# An antibody Fv against an Aeromonas lecithin retinol acyltransferase family protein

The target was an Aeromonas protein of the lecithin retinol acyltransferase family, or possibly one domain of it.

Target sequence: MPLLQPGDHLVSPRTGYQHHGLYLGDHQVIHYQGFSAGELSGQITITSLAEFCQEHDYHIQHHETRAYNREDSMDRAYSRLGETHYSTLFNNCEHFVLWCIVSPPM

Starting Fv: VH: EVQLVQSGAEVKKPGESLKISCKGSGYDFTDSAIGWVRQMPGKGLEWMGIIFPFTNYIRYSPSFQGQVTISADKSITTAYLQWSSLKASDTAMYYCARLDYRNRDMYWGQGTLVTVSS VL: DIVMTQTPLSSPVTLGQPASISCRSSQSLLRFNGINYLSWLQQRPGQPPRLLIYDASGRASGVPDRFSGSGAGTDFTLKISRVEAEDVGVYYCMQETTLLITFGGGTKVEIK

Predicted structure:
């Protein structure tokens, strides 16, 4: 199994896109999860690594330089836990993770 | 109905330990953060720290880092605030609060008055 | 730390007249999702705080429509259109853009 560390950027394939998440340790991933049954928008939520992968593979996307170290990246992710946002793009999951790791403040 | 019920008032002496509790009900305890807030007599509100009970992720305000311990037991839906050695300056009202970012809501416990005197 | 500055410190108001409370933050509270992470709390005498306004202008459940919030970025205002006796208490602004939440110093509203 790949060696995972808290704060790792995870990528798992889907049909027509890739799903992104931030690893929290203990087989848990925080990510922008798309539609639930009966809902119009996604939500930033914590799931198991297995649920994040949905029977697909995953890999670690490495960042040679980070604007935010692993602990700060996790602090940023937790600060948005439970947040809902209407989704006009399926890449909201990637945007969320990049915001945690490399995006400058607004 | 969302409720946060805190443990009762405490009268303690300097140097004693103390652990106060905040029991949540009426919501999924693992979906929300619990914060702790101090209000010294006649003063405003001070953020002490936050816990995410599902992952046990804890962050302290710098003024309180190393001064208190925040913890939770999700099996009984309870968060805790703990001192290993109380000081007279710890005399205050202590509130817990549930932060619900999904529903844009915030619920407060009734407060626990802690009095520390020699 | 994001410093929150409230004015006035005290607002004595005649019953039925408006009150206005200002809050200024040392940094913008606007997140990239377009939301200002500023809340207003009310603390009545002897009671815990309660949420009045979230996201700068959203009224929390059960809050009368005489309470309104406005502002963006670093400057925010809470207004009470007609003060009632039950509105006596201390009002706090609160920012939650990071896990290090901070409060304003409070504004005491009282009937004169």
């Amino acid at each position: 199994m790949p060696l995972l560390q808290p704060g790792d950027h995870l990528v798992s394939p889907r049909t027509g896109y890739q799903h992104h998440g931030l690893y929290l340790g203990d087989h848990q991933v925080i990510h922008y999860q798309g539609f639930s049954a009966g809902e119009l928008s996604g939500q930033i939520t914590i799931t198991s690594l297995a649920e994040f992968c949905q029977e697909h593979d995953y890999h670690i996307q490495h960042h040679e330089t980070r604007a935010y170290n692993r602990e700060d990246s996790m602090d940023r992710a937790y600060s948005r836990l439970g947040e809902t946002h209407y989704s006009t793009l399926f890449n909201n999951c990637e945007h969320f993770v990049l915001w945690c790791i490399v995006s400058p403040p607004m | 109905e969302v409720q946060l019920v805190q443990s009762g008032a405490e009268v303690k002496k300097p140097g004693e330990s103390l652990k106060i509790s905040c029991k949540g009900s009426g919501y999924d305890f693992t979906d929300s953060a619990i914060g702790w807030v101090r209000q010294m007599p006649g003063k405003g509100l001070e953020w002490m720290g936050i816990i995410f009970p599902f992952t046990n992720y804890i962050r302290y305000s710098p003024s309180f880092q190393g001064q208190v311990t925040i913890s939770a037991d999700k099996s009984i839906t309870t968060a805790y605030l703990q001192w290993s050695s109380l000081k007279a300056s710890d005399t205050a009202m202590y509130y817990c609060a549930r932060l619900d970012y999904r529903n844009r809501d915030m619920y407060w416990g009734q407060g626990t008055l802690v009095t520390v005197s020699s | 730390d994001i410093v929150m500055t409230q004015t006035p410190l005290s607002s004595p108001v005649t019953l039925g007249q408006p009150a206005s409370i200002s809050c200024r933050s040392s940094q913008s509270l606007l997140r990239f999702n377009g939301i200002n992470y500023l809340s207003w709390l009310q603390q009545r005498p002897g009671q815990p705080p309660r949420l009045l306004i979230y996201d700068a202008s959203g009224r929390a459940s059960g809050v009368p429509d005489r309470f309104s919030g406005s502002g963006a970025g670093t400057d925010f205002t809470l207004k009470i259109s007609r003060v009632e006796a039950e509105d006596v208490g201390v009002y706090y602004c609160m920012q939650e853009t990071t896990l290090l939440i901070t409060f304003g110093g409070g504004t005491k509203v009282e009937i004169k």

The site centred on a helical stretch bearing M74, D75, Y78, S79 and R80. It extended into the following loop, which included L81 and E83, and was bordered by I46 on a strand and H95 on another helix. Antibody residues carry the prefix VH or VL, and unprefixed residues belong to the target. Numbering is sequential along each chain and follows no antibody scheme.

All structures and effects on binding were predicted by computation, not measured. Each mutant was made from, and compared with, the baseline, the best design up to that point.

1. VL L99G, in CDR-L3, ranked far worse than the starting design. The leucine had rested against D75, Y78 and S79 on the central helix, and with glycine no reliable complex was predicted. Removing the side chain probably left a gap in the interface and may also have loosened the loop.

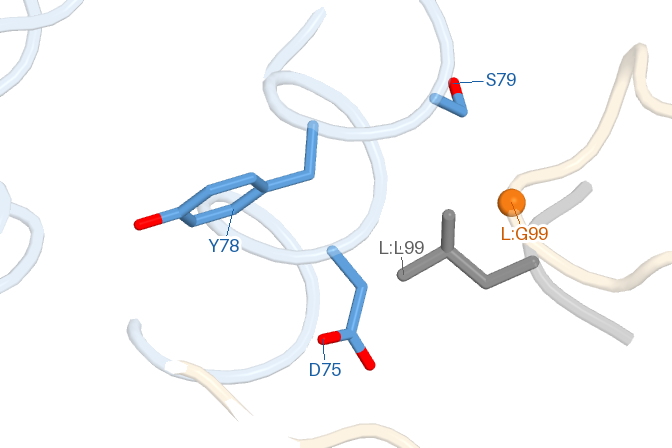
VL L99G beside D75, Y78 and S79, with the old side chain in gray, the new residue in orange and target residues in blue. Here and below, any dashes link polar atoms that lie close in one sampled model; only those that persist from model to model count as bonds in the text.

2. VL N33S, in CDR-L1, left computed binding essentially unchanged and was not kept. Asparagine had hydrogen-bonded to E83 and touched H85, whereas serine simply lay against E83. The hydrogen bond apparently contributed little, as is common where water can take the place of a polar partner.

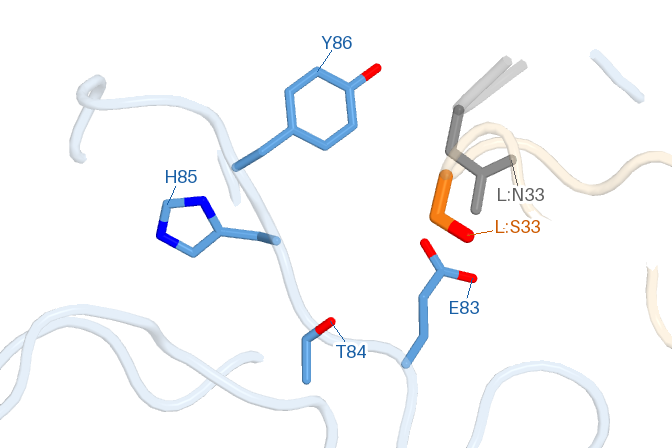
VL N33S with target residues E83, T84, H85 and Y86.

3. VL L30M ranked level with the baseline, which was retained. Neither leucine nor methionine made lasting contact with the target from this CDR-L1 position, consistent with a neutral exchange of hydrophobic side chains.

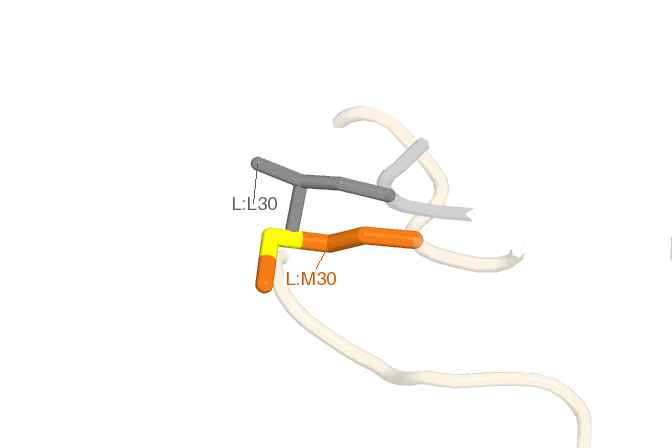
VL L30M, with no target residue near enough to be drawn.

4. With VH F52M, in CDR-H2, computed binding fell steeply. The phenylalanine had lain against Y78 and L81, and the mutant could not be placed on the target with confidence. Methionine is also hydrophobic, so the result suggested that this patch needed the flat, rigid face of a ring.

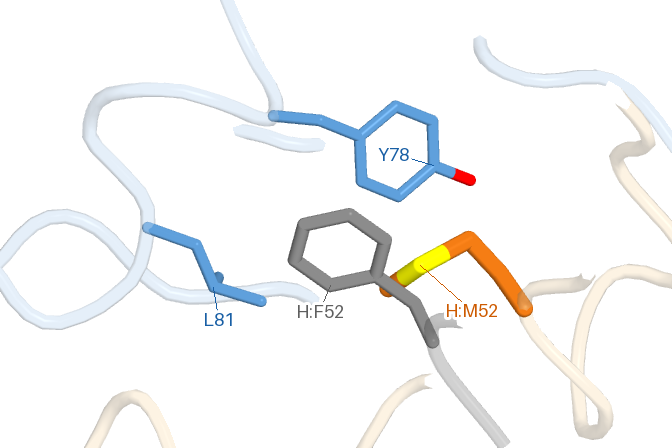
VH F52M with target residues Y78 and L81.

5. VH Y57L, also in CDR-H2, underperformed in silico. Tyrosine had covered M74, D75 and Y78 while hydrogen-bonding to the side chain and backbone of D75. Leucine kept only the Y78 contact, and a new contact between VL N33 and E83 did not compensate. Both shorter reach and the missing hydroxyl probably contributed.

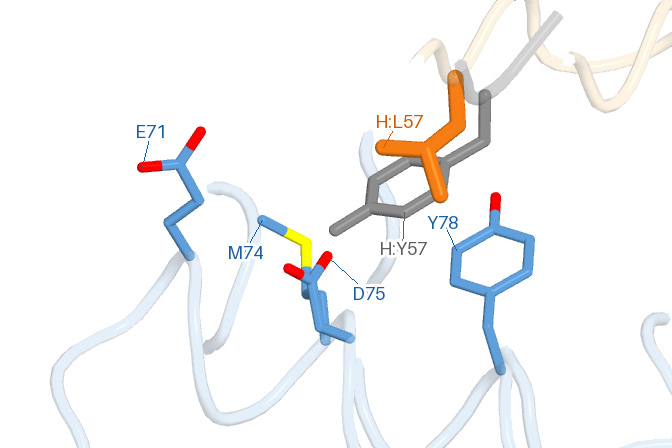
VH Y57L with target residues E71, M74, D75 and Y78.

6. VH Y57V made the modelled interaction much weaker. No dependable binding geometry emerged in place of the one in which tyrosine spanned M74, D75 and Y78. Valine is shorter than leucine and branches next to the backbone, so it may have been unable to preserve even the contact with Y78.

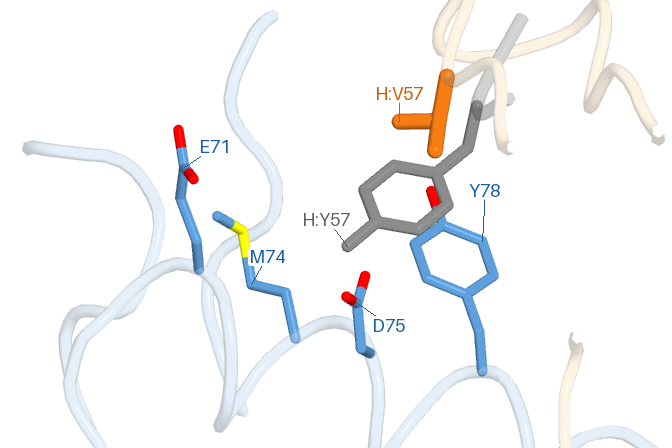
VH Y57V with target residues E71, M74, D75 and Y78.

7. VL F32D, in CDR-L1, outperformed the starting design in silico and became the baseline. Phenylalanine had leaned on R80, H95 and M106. Aspartate formed a salt bridge with R80, hydrogen-bonded to H95 and sat against H95 and W99. Pairing the arginine with an opposite charge seemed more valuable than covering it with an aromatic ring.

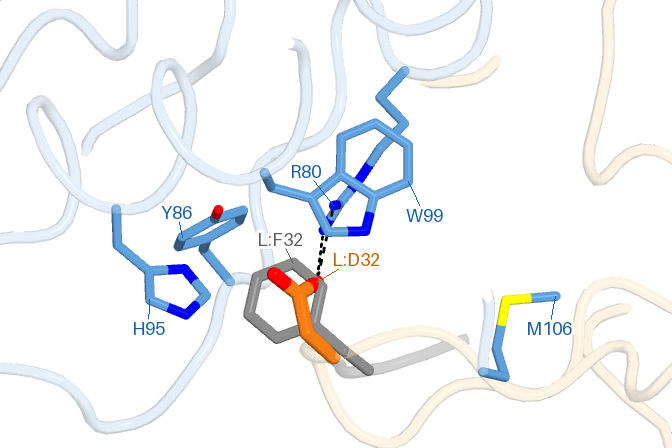
VL F32D with target residues R80, Y86, H95, W99 and M106.

8. Computed binding went down with VL R31N. In the new baseline this CDR-L1 arginine touched W99, and asparagine kept that contact while adding a hydrogen bond to it. Elsewhere, VL D32 lost its hydrogen bond to H95, and VH R102 its contact with G82. These changes did not clearly explain the decline, but they showed that a new hydrogen bond need not improve a design.

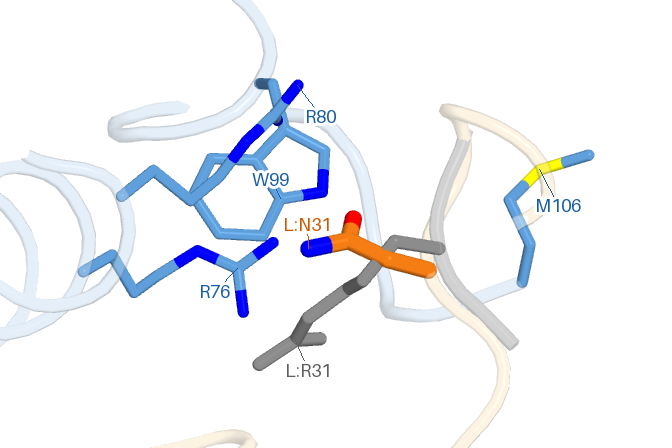
VL R31N with target residues R76, R80, W99 and M106.

9. VL G58N, in CDR-L2, made no appreciable difference to the ranking and was set aside. Neither residue engaged the target steadily. The contacts of VL D32 with H95 and of VH R102 with G82 disappeared without evident cost, suggesting that they were dispensable.

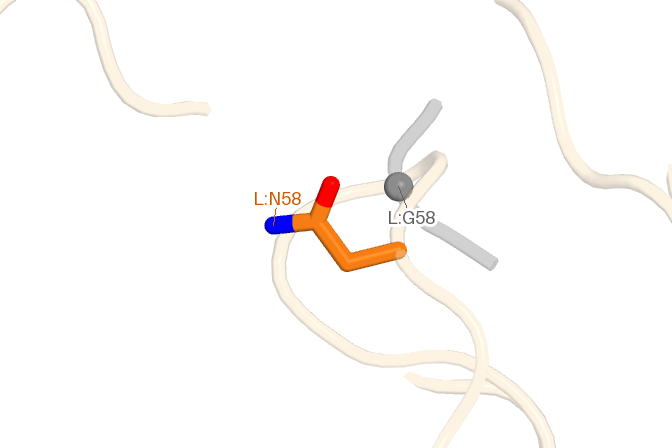
VL G58N, with no target residue near enough to be drawn.

10. VL Y37L performed on a par with the baseline in silico and was not adopted. The CDR-L1 tyrosine had hydrogen-bonded to E83, whereas leucine found no stable partner. The H95 and G82 contacts lapsed again, and VH Y57 gained a hydrogen bond to the E71 backbone. The bond to E83 was presumably either minor or offset.

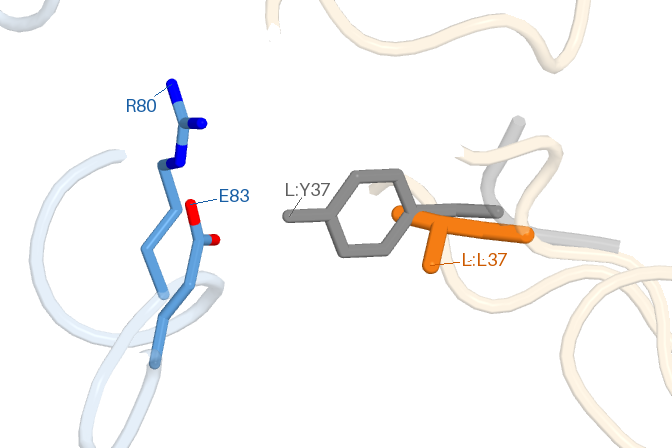
VL Y37L with target residues R80 and E83.

11. With VH Y101W, in CDR-H3, computed binding held steady, and the baseline stood. Tyrosine had rested on L81, but tryptophan only grazed L81 and G82, while VL D32 parted from H95. The larger ring apparently found no additional surface to bury against this loop.

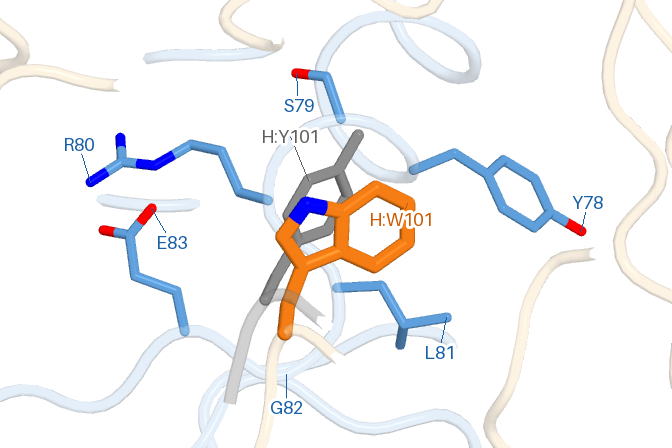
VH Y101W with target residues Y78, S79, R80, L81, G82 and E83.

12. VL D32S ranked worse. Serine reduced the salt bridge with R80 to a hydrogen bond and gave up H95 and W99. Elsewhere, VH Y57 bonded to the E71 backbone and VH R102 left G82. Since a small polar residue still reached R80, the negative charge was the likeliest missing ingredient.

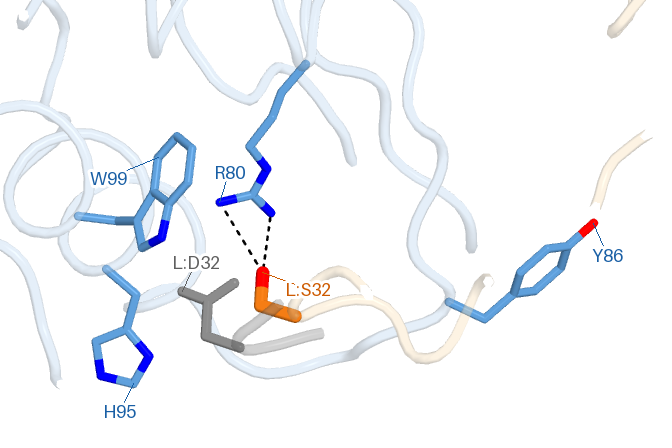
VL D32S with target residues R80, Y86, H95 and W99.

13. The modelled interaction weakened sharply with VH R59P, in CDR-H2. Arginine had lain against D75 and formed a salt bridge with it, but the mutant yielded no trustworthy complex. Proline both removed the charge and restricted the backbone, and this mutation could not separate those effects.

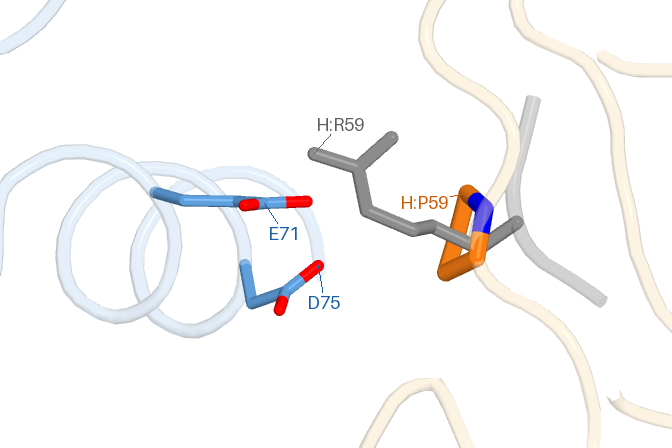
VH R59P with target residues E71 and D75.

14. VH F54L, in CDR-H2, raised computed binding and joined VL F32D in the baseline. Leucine sat against I46, as phenylalanine had, while the contacts of VL D32 with H95 and of VH R102 with G82 were lost. The contacts therefore did not explain the gain, although a smaller aliphatic group may have fitted the isoleucine more comfortably.

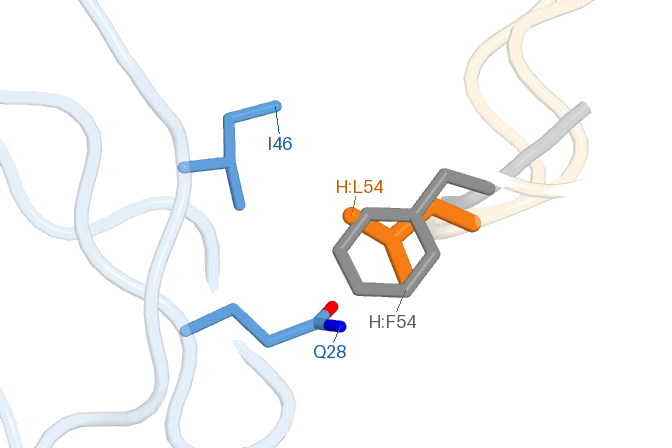
VH F54L with target residues Q28 and I46.

15. VL Y37L, repeated on the new baseline, again ranked about the same and was not carried forward. Leucine lost the tyrosine's hydrogen bond and close contact with E83, and VL N33 no longer touched Y86. A neutral result in both backgrounds argued that this link to E83 mattered little.

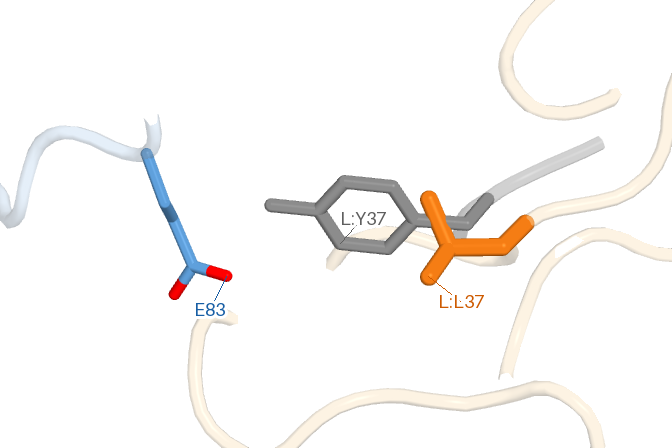
VL Y37L with target residue E83.

16. VH T55N, in CDR-H2, underperformed the baseline in silico. Threonine had combined a hydrogen bond to Y78 with packing against I46. Asparagine bonded to both Y78 and Q28 but lost I46. The nonpolar contact, to which threonine's methyl group is suited, was probably worth more than the added polar one.

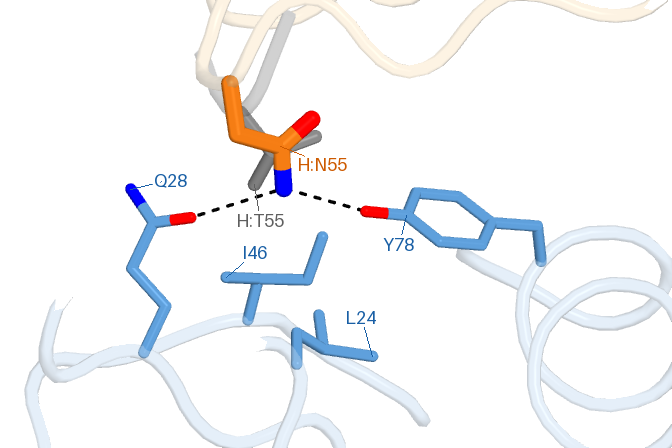
VH T55N with target residues L24, Q28, I46 and Y78.

17. VL D32R lowered computed binding. The salt bridge with R80 vanished, and the arginine made no persistent contact, plausibly because like charges repelled. Its neighbours were also disturbed: VL R31 lost its packing with R80, VL N33 its contact with Y86, and VL Y37 its hydrogen bond to E83. A new hydrogen bond from VH R102 to T45 did not make up the difference.

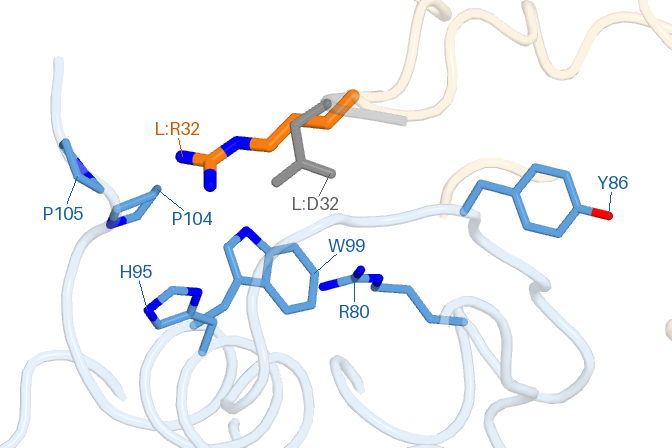
VL D32R with target residues R80, Y86, H95, W99, P104 and P105.

18. VH Y57N ranked far below the baseline. Asparagine still touched Y78 but lost M74 and the hydrogen bonds to D75. Polarity alone was thus no substitute for tyrosine, whose ring probably served both to cover the helix and to carry the hydroxyl within reach of D75.

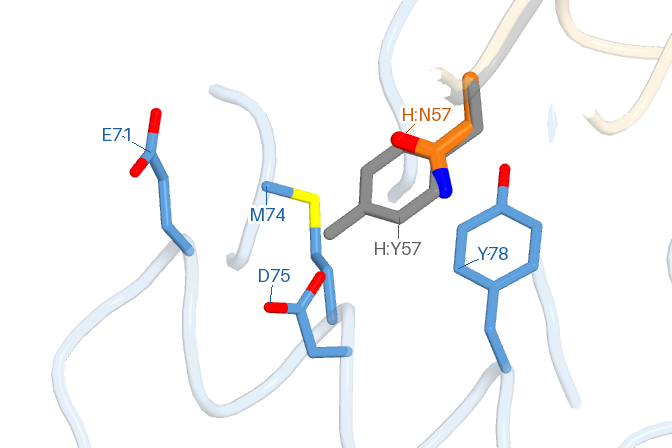
VH Y57N with target residues E71, M74, D75 and Y78.

The best design was mutant 14, which carried VH F54L/VL F32D. It ranked far better than the start, and its interface was predicted with confidence.

Final Fv: VH: EVQLVQSGAEVKKPGESLKISCKGSGYDFTDSAIGWVRQMPGKGLEWMGIIFPLTNYIRYSPSFQGQVTISADKSITTAYLQWSSLKASDTAMYYCARLDYRNRDMYWGQGTLVTVSS VL: DIVMTQTPLSSPVTLGQPASISCRSSQSLLRDNGINYLSWLQQRPGQPPRLLIYDASGRASGVPDRFSGSGAGTDFTLKISRVEAEDVGVYYCMQETTLLITFGGGTKVEIK

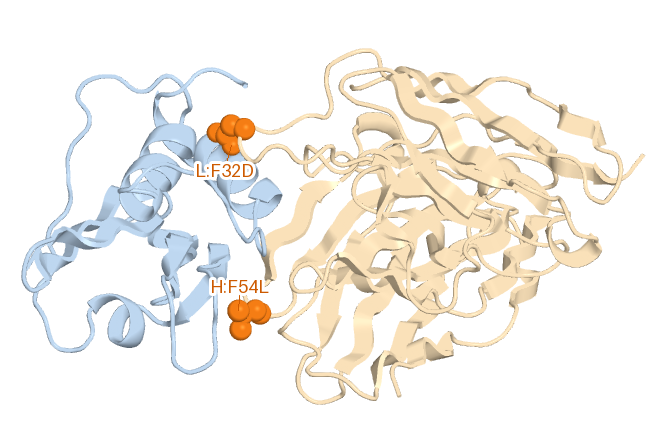
The whole final complex, with the target in pale blue, the Fv in pale orange and the side chains of VH L54 and VL D32 as orange spheres.

The predictions favored a binder that gripped the central helix through CDR-H2 and CDR-L3. The key side chains were an aromatic ring at VH 52 against Y78 and L81, a tyrosine at VH 57 covering M74 and Y78 and bonding to D75, an arginine at VH 59 pairing with E71 and D75, and a leucine at VL 99 against D75, Y78 and S79. Beside I46, leucine was preferred to phenylalanine at VH 54, and threonine to asparagine at VH 55. In CDR-L1, the models favored a negative charge at VL 32 facing R80, and arginine over asparagine at VL 31, which in the final complex formed a salt bridge with E83 despite lying near R80.

The substitutions tried at VL 30, VL 33, VL 37, VL 58 and VH 101 were tolerated without predicted benefit. The changes to avoid were replacing the rings at VH 52 or VH 57 with non-aromatic side chains, stripping the side chain from VL 99, placing proline at VH 59, and presenting R80 with a neutral or positive residue at VL 32.